Mutating a minibinder against Legionella clemsonensis YiaD

The target was the putative lipoprotein YiaD from Legionella clemsonensis.

Target sequence: MAAAGGPVLAGTAVGAVMGAGVGAQKDSKRALIRQIQQHEIQYIQYGDTVTFVIPTDRYFLFNSPRLNELCFPGLALLIKLLKTFPPCCPIYIAGFTNDVGSRYHKNKLTQAQAEAMLTFLWANDIPAQRLNAEGYGDKHPVSDNKLVHGSAQNRRLEIQVFYSCAAQASQPVPYVGYIK

Starting minibinder sequence: DEEIARRIRRRLRALVRDVAAARASGGGDAEEVLRKLEELRREVAEYMEIEPDPLFESFEQGIEILIRKLRRQ

This is the structural model for those sequences.
Amino acid sequence: MAAAGGPVLAGTAVGAVMGAGVGAQKDSKRALIRQIQQHEIQYIQYGDTVTFVIPTDRYFLFNSPRLNELCFPGLALLIKLLKTFPPCCPIYIAGFTNDVGSRYHKNKLTQAQAEAMLTFLWANDIPAQRLNAEGYGDKHPVSDNKLVHGSAQNRRLEIQVFYSCAAQASQPVPYVGYIK
Amino acid sequence: DEEIARRIRRRLRALVRDVAAARASGGGDAEEVLRKLEELRREVAEYMEIEPDPLFESFEQGIEILIRKLRRQ
């Protein structure tokens, strides 16, 4: 105790370290990005495009377009972060899955999951004019479907935000590849 | 089937606007909007009984979420 060397978290040490609430809006956005990553949502930026990768195993009920309501806290953080982007920026929601099942089922499921996310964002005050949803079935895998872990990585939604207002809803959702 | 989904989506989009307006006005039209939401919910459920479809299932959850938002105000 006198040495104060250990991680004494008797209610104060964390606060002192966090004195970092020194905060421009930039620090607040960075904190949101860290928070969504703790909820298993990846944040990937390439130039003018930001991609959020959402594991469907966690965020949807099994083999279903119904959102898992236990994960709504993670989605609330995502919505806060999406609202920090300029209102003119289109948002594209793309659904993907692994290579298991019929082509018809995979296309229907991925489309319905993308639509469910679109509706959730609508309900939370993101204008429908910005939102586009499309299912891609098992196209564009990001990992090896022959591996359990790889197949799980392919079962995902990608939400892309484009800073260029010229990239509007008439464009297909670009695939930007997975970065490690 | 596709025509039905487009009509439901159009109605749902209009209801999202109505929910936002009702919440902004402190619940002024909430009961009427709730009635419309329940009507759409029933219609979607009827289509689901005829032919289960993941898209209609997602519409059901969306309607449920909007109803809860209005009731919670």

All structures and binding effects described here were computed, and none was measured.

1. E57M replaced a glutamate in binder helix 3 that hydrogen-bonded to target S64 and lay against P65 and R66. Predicted binding was essentially unchanged, so the starting sequence remained the template. Methionine kept only the contact with target P65, suggesting that the hydrogen bond was dispensable.

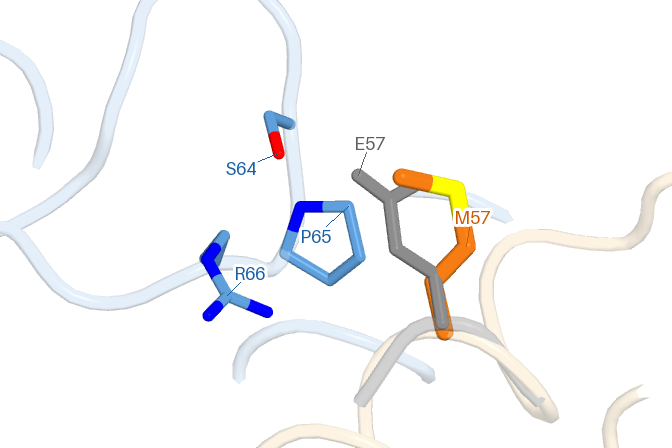
E57M, with the old side chain in gray, the new one in orange and target S64, P65 and R66 in blue. Only one of the repeated predictions is pictured each time, with dashes for its possible hydrogen bonds; the discussion ignores those that don't recur across predictions.

2. E57P put proline at the same position, facing the target's S64 to R66 loop. This reduced predicted binding, and the binder could not be placed reliably. Since methionine had been tolerated, the likely problem was proline's disruption of the helical backbone.

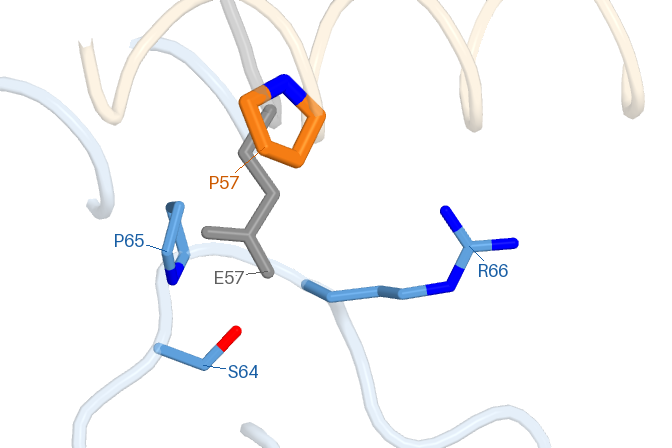
E57P beside target S64, P65 and R66.

3. Q61D changed a helix 3 glutamine that rested on target R66 and L67 and hydrogen-bonded to the L67 backbone. The mutation was predicted to be strongly deleterious and gave no dependable binding geometry. Aspartate is shorter and lacks an amide donor, so it probably could not reproduce that bond.

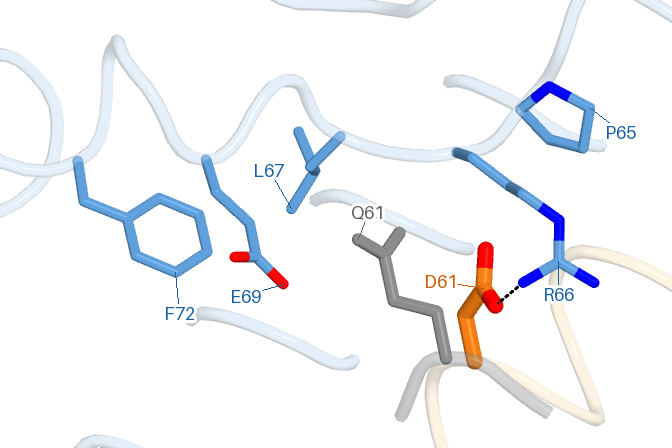
Q61D with target R66, L67 and E69.

4. P54F exchanged a proline near the start of helix 3 that touched only target P65. Predicted binding improved, and this design became the template. Phenylalanine retained that contact and reached target H105, K108 and L109, probably burying more nonpolar surface between the target's loop and helix.

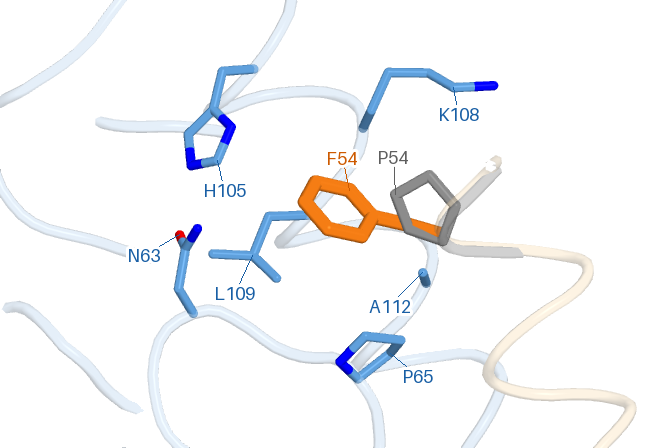
P54F among target P65, H105, K108 and L109.

5. E64K reversed the charge of a helix 3 glutamate that formed a salt bridge with target R66 but also sat near target E69. Predicted binding fell. Lysine put a positive charge beside target R66, plausibly turning attraction into repulsion. Binder I65 also lost its contact with target F72, although contacts appeared elsewhere.

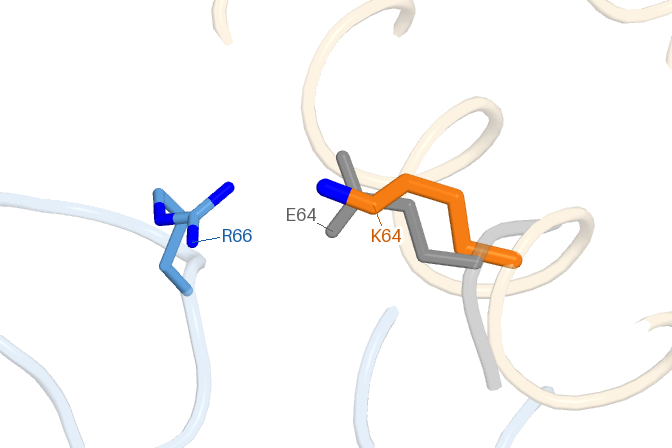
E64K next to target R66.

6. L55Y+E64Q altered a helix 3 leucine lying against target E115, along with the glutamate paired with target R66. The combination was predicted to be deleterious. Tyrosine touched target K108 instead, and glutamine made no lasting contact. Salt bridges appeared from binder E60 and K69 to target R66 and D125, respectively, but apparently did not compensate. Either mutation could have been responsible.

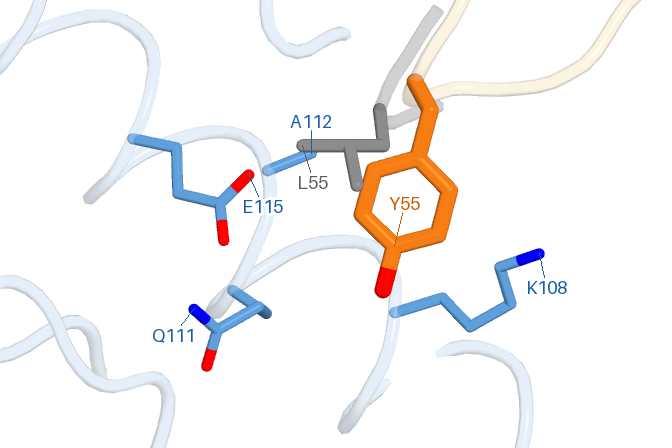
L55Y with target K108, A112 and E115.

7. E60D+Q61V changed a helix 3 glutamate that only grazed target R66, and the glutamine bonded to the target L67 backbone. Predicted binding was reduced. Aspartate formed a salt bridge with target R66, while valine touched P65 and R66 but not L67. Losing the backbone bond may have mattered, though neighboring contacts shifted too.

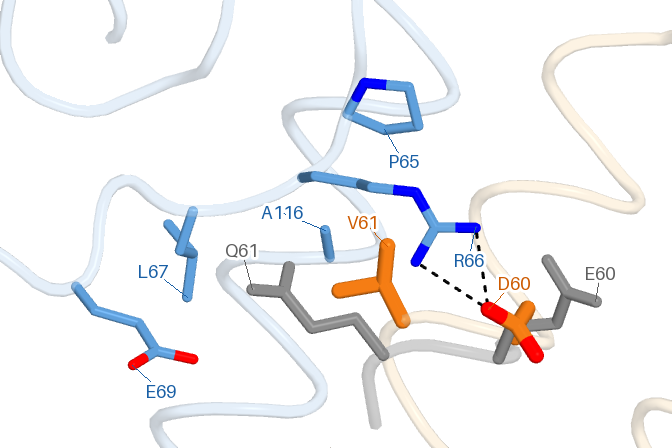
E60D+Q61V facing target P65, R66 and L67.

8. V16M+F54W enlarged a helix 1 valine touching target W122 and the phenylalanine lodged among target P65, H105, K108 and L109. Predicted binding dropped sharply, with no trustworthy arrangement of the complex. Tryptophan may have been too bulky for its site, but its effect could not be separated from methionine's.

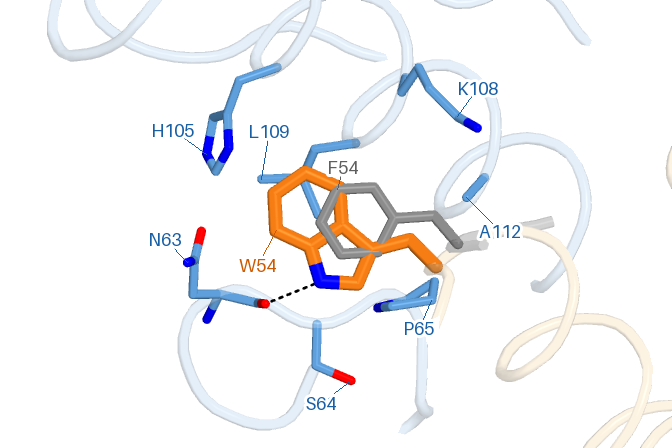
F54W among target P65, H105, K108 and L109.

9. R13V+V16H replaced helix 1 residues that both leaned on target W122. The pair was predicted to be strongly deleterious. The binder's position was too uncertain to explain why, although a polar histidine or the loss of arginine's long chain might have spoiled packing around the tryptophan.

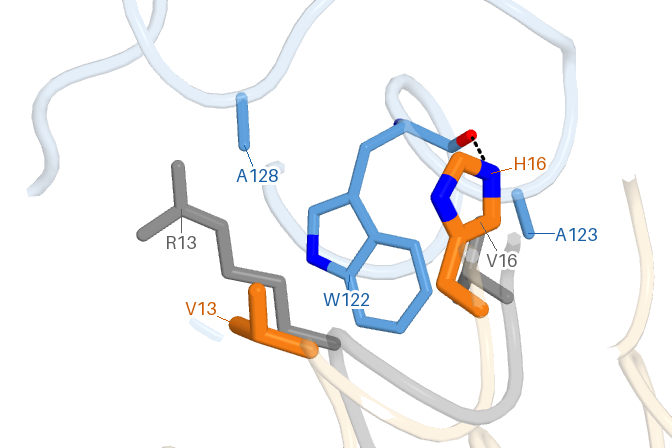
R13V+V16H near target W122, A123 and A128.

10. I65A trimmed a helix 3 isoleucine that contacted target F72 in the template. A large reduction in predicted binding followed, and no reliable complex emerged. Alanine was probably too small to cover the aromatic patch formed by target F72 and F120.

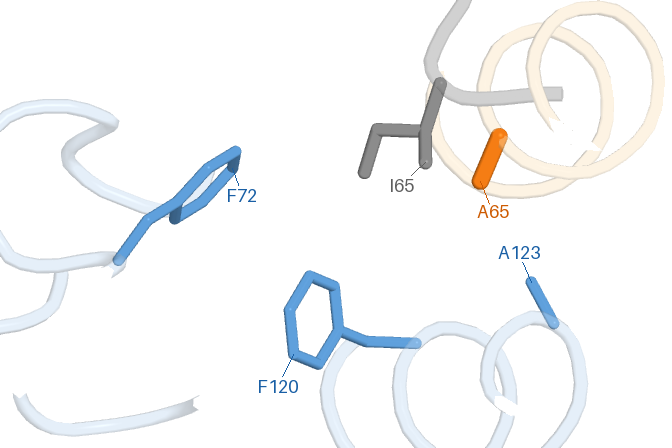
I65A with target F72, F120 and A123.

11. L55N+E57D changed the leucine against target E115 and the glutamate contacting target S64, P65 and R66. Predicted binding was greatly reduced, leaving the new contacts uncertain. Asparagine and aspartate both favor helices less than the residues they replaced, so together they may have destabilized helix 3.

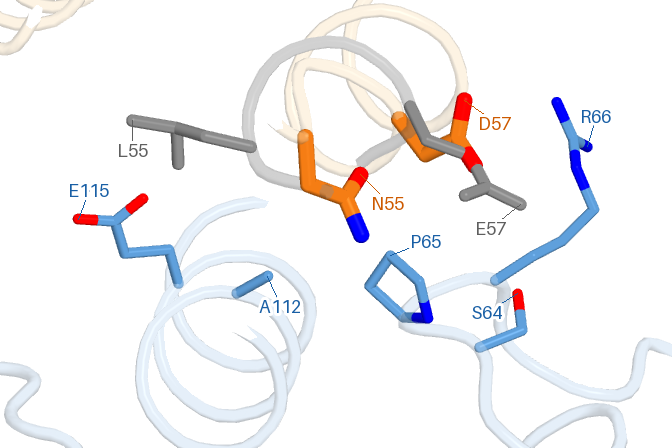
L55N+E57D with target S64, P65, R66 and E115.

12. R13E+S58V replaced the arginine on target W122 and a helix 3 serine touching target P65 and A116. This design was predicted to be beneficial, and both mutations joined P54F in the template. Glutamate still lay against target W122, while valine kept serine's contacts and added target A112. Binder E60 also gained a salt bridge with target R66. Valine plausibly suited this small nonpolar site, but neither mutation was tested alone.

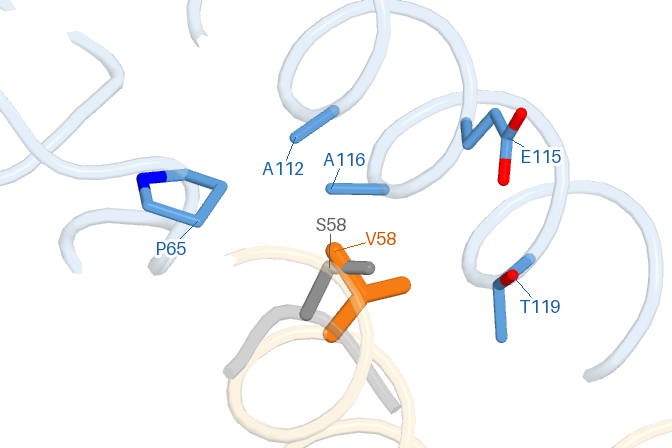
S58V beside target P65, A112 and A116.

13. I65Y substituted tyrosine for the isoleucine, which now touched target F72 and F120. Predicted binding declined, even though tyrosine additionally reached target L67 and A123. Binder E57 lost its hydrogen bond to target S64, and binder Q61 lost its packing against target L67, so the larger ring may have nudged the helix out of position.

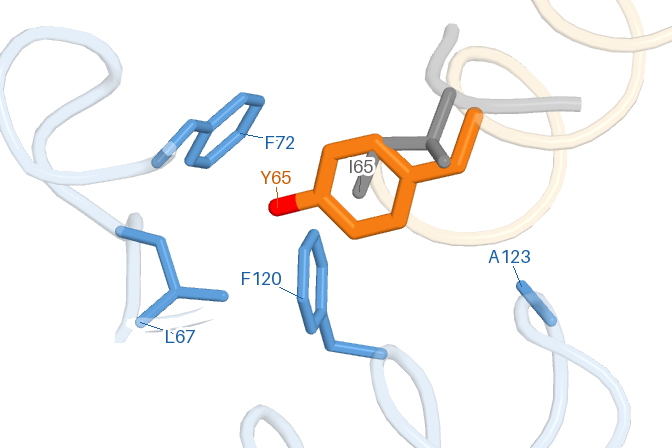
I65Y among target L67, F72, F120 and A123.

14. K69R changed a lysine near the end of helix 3 that hydrogen-bonded to the backbone of target A123. The mutation was predicted to be neutral and was not kept. Arginine preserved the bond, touched target A123 and N124, and formed a salt bridge with D125. Such contacts at an interface edge may add little because water competes for them.

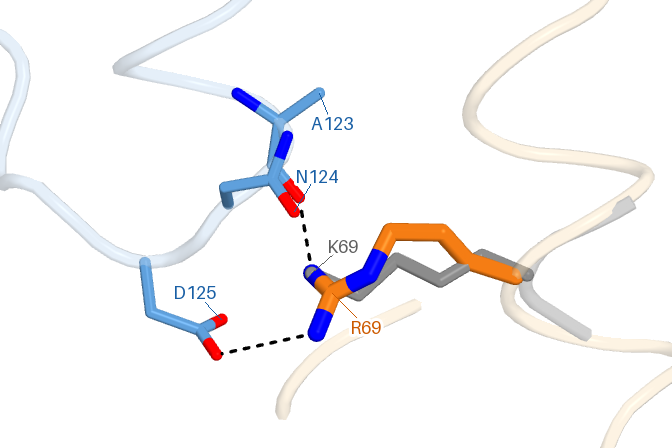
K69R next to target A123, N124 and D125.

15. Q61R+K69N replaced the residues hydrogen-bonded to the backbones of target L67 and A123, respectively. Predicted binding fell steeply, and the binder had no well-defined placement. Arginine may have been repelled by target R66, and asparagine may have been too short to reach target A123.

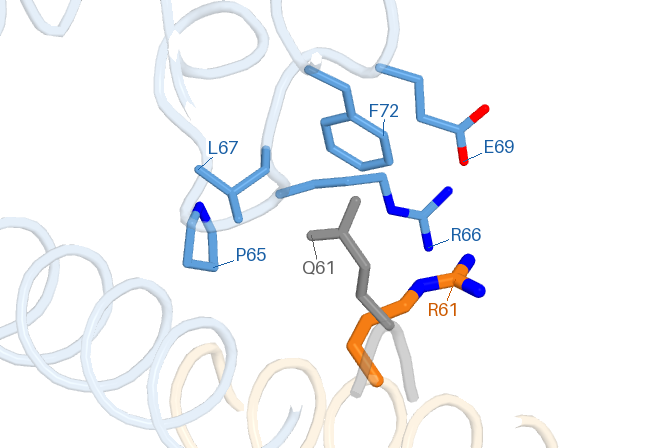
Q61R with target R66, L67 and E69.

16. Q61S+L66I shortened the glutamine on target R66 and L67 and reshaped a helix 3 leucine touching target A123. Together they were predicted to be strongly deleterious. No contacts could be assigned reliably, but every design that changed binder Q61 had lost ground, consistent with a need for glutamine's length and amide.

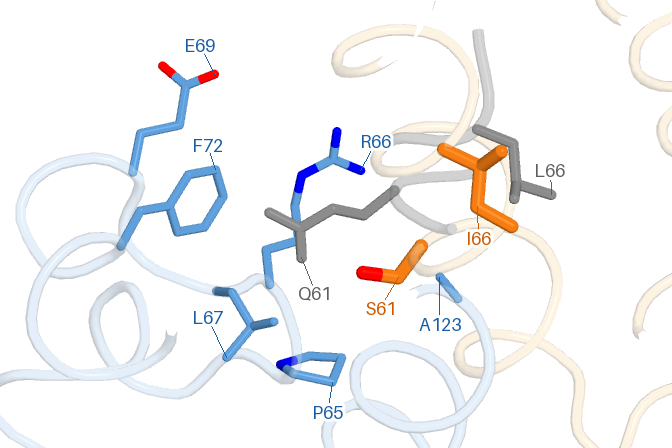
Q61S+L66I with target R66, L67 and A123.

17. F54L+R68A changed the phenylalanine contacting target P65, H105, K108, L109 and A112, and a helix 3 arginine paired with target E69. Predicted binding stayed about the same, and the template was retained. Leucine kept phenylalanine's partners except target H105, while alanine made no persistent contact. Unless the effects cancelled, neither the aromatic ring nor that salt bridge was essential.

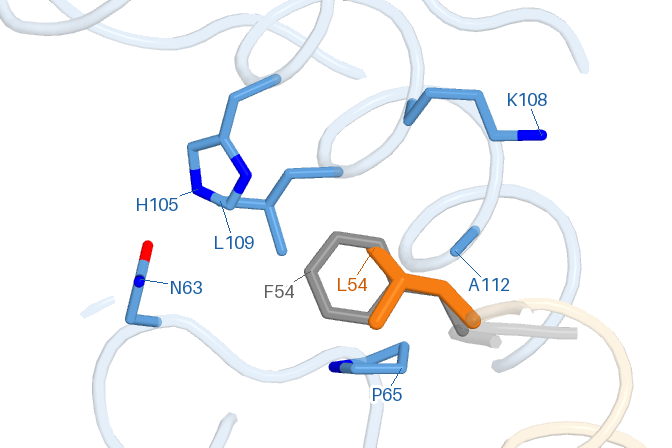
F54L among target P65, H105, K108, L109 and A112.

18. A5K+V16F altered a helix 1 alanine with no stable target contact and the valine on target W122. Predicted binding improved, making this the new template. Phenylalanine spread across target T119, W122 and A123, while lysine sat near the similarly charged target K108. The broader packing seemed the likelier source of the gain, although the mutations were not separated.

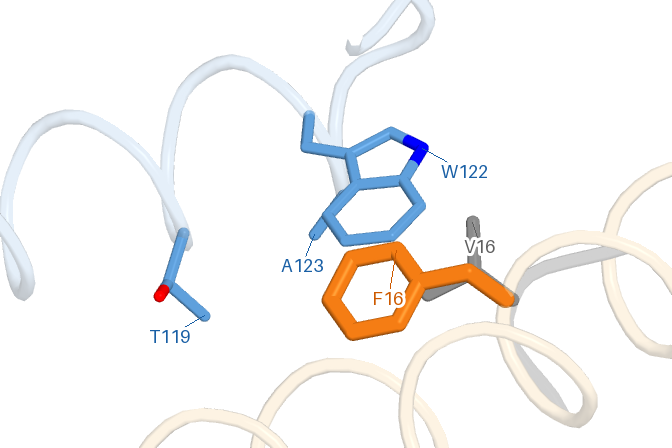
V16F beside target T119, W122 and A123.

The best design overall carried A5K+R13E+V16F+P54F+S58V. Its predicted binding was greatly improved over the start, and its interface was modelled with confidence.

Final sequence: DEEIKRRIRRRLEALFRDVAAARASGGGDAEEVLRKLEELRREVAEYMEIEPDFLFEVFEQGIEILIRKLRRQ

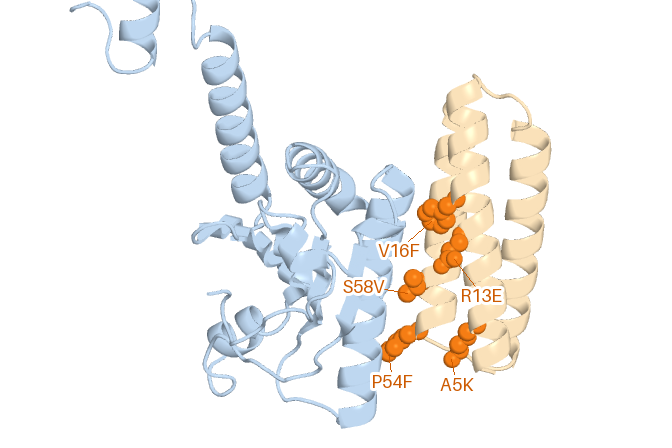
The final complex, with the target in pale blue, the binder in pale orange and side chains that differ from the start as orange spheres.

The predictions favored a binder whose helix 3 carried most of the interface through nonpolar side chains of suitable size. That meant phenylalanine, or perhaps leucine, at 54 between target P65 and L109, valine at 58 against target A112 and A116, and isoleucine at 65 by target F72 and F120. From helix 1, phenylalanine at 16 covered the surface around target W122. The support for binder V58, F16 and L54 came only from paired mutations.

Among polar positions, the predictions favored glutamine at 61, bonded to the target L67 backbone, and glutamate at 64, paired with target R66. There was more latitude at binder 57, 68 and 69. They disfavored proline at 57, lysine at 64, and either alanine or tyrosine at 65, as well as the designs that put aspartate, asparagine or serine into helix 3. Extra contacts alone did not guarantee better predicted binding, as I65Y and K69R showed.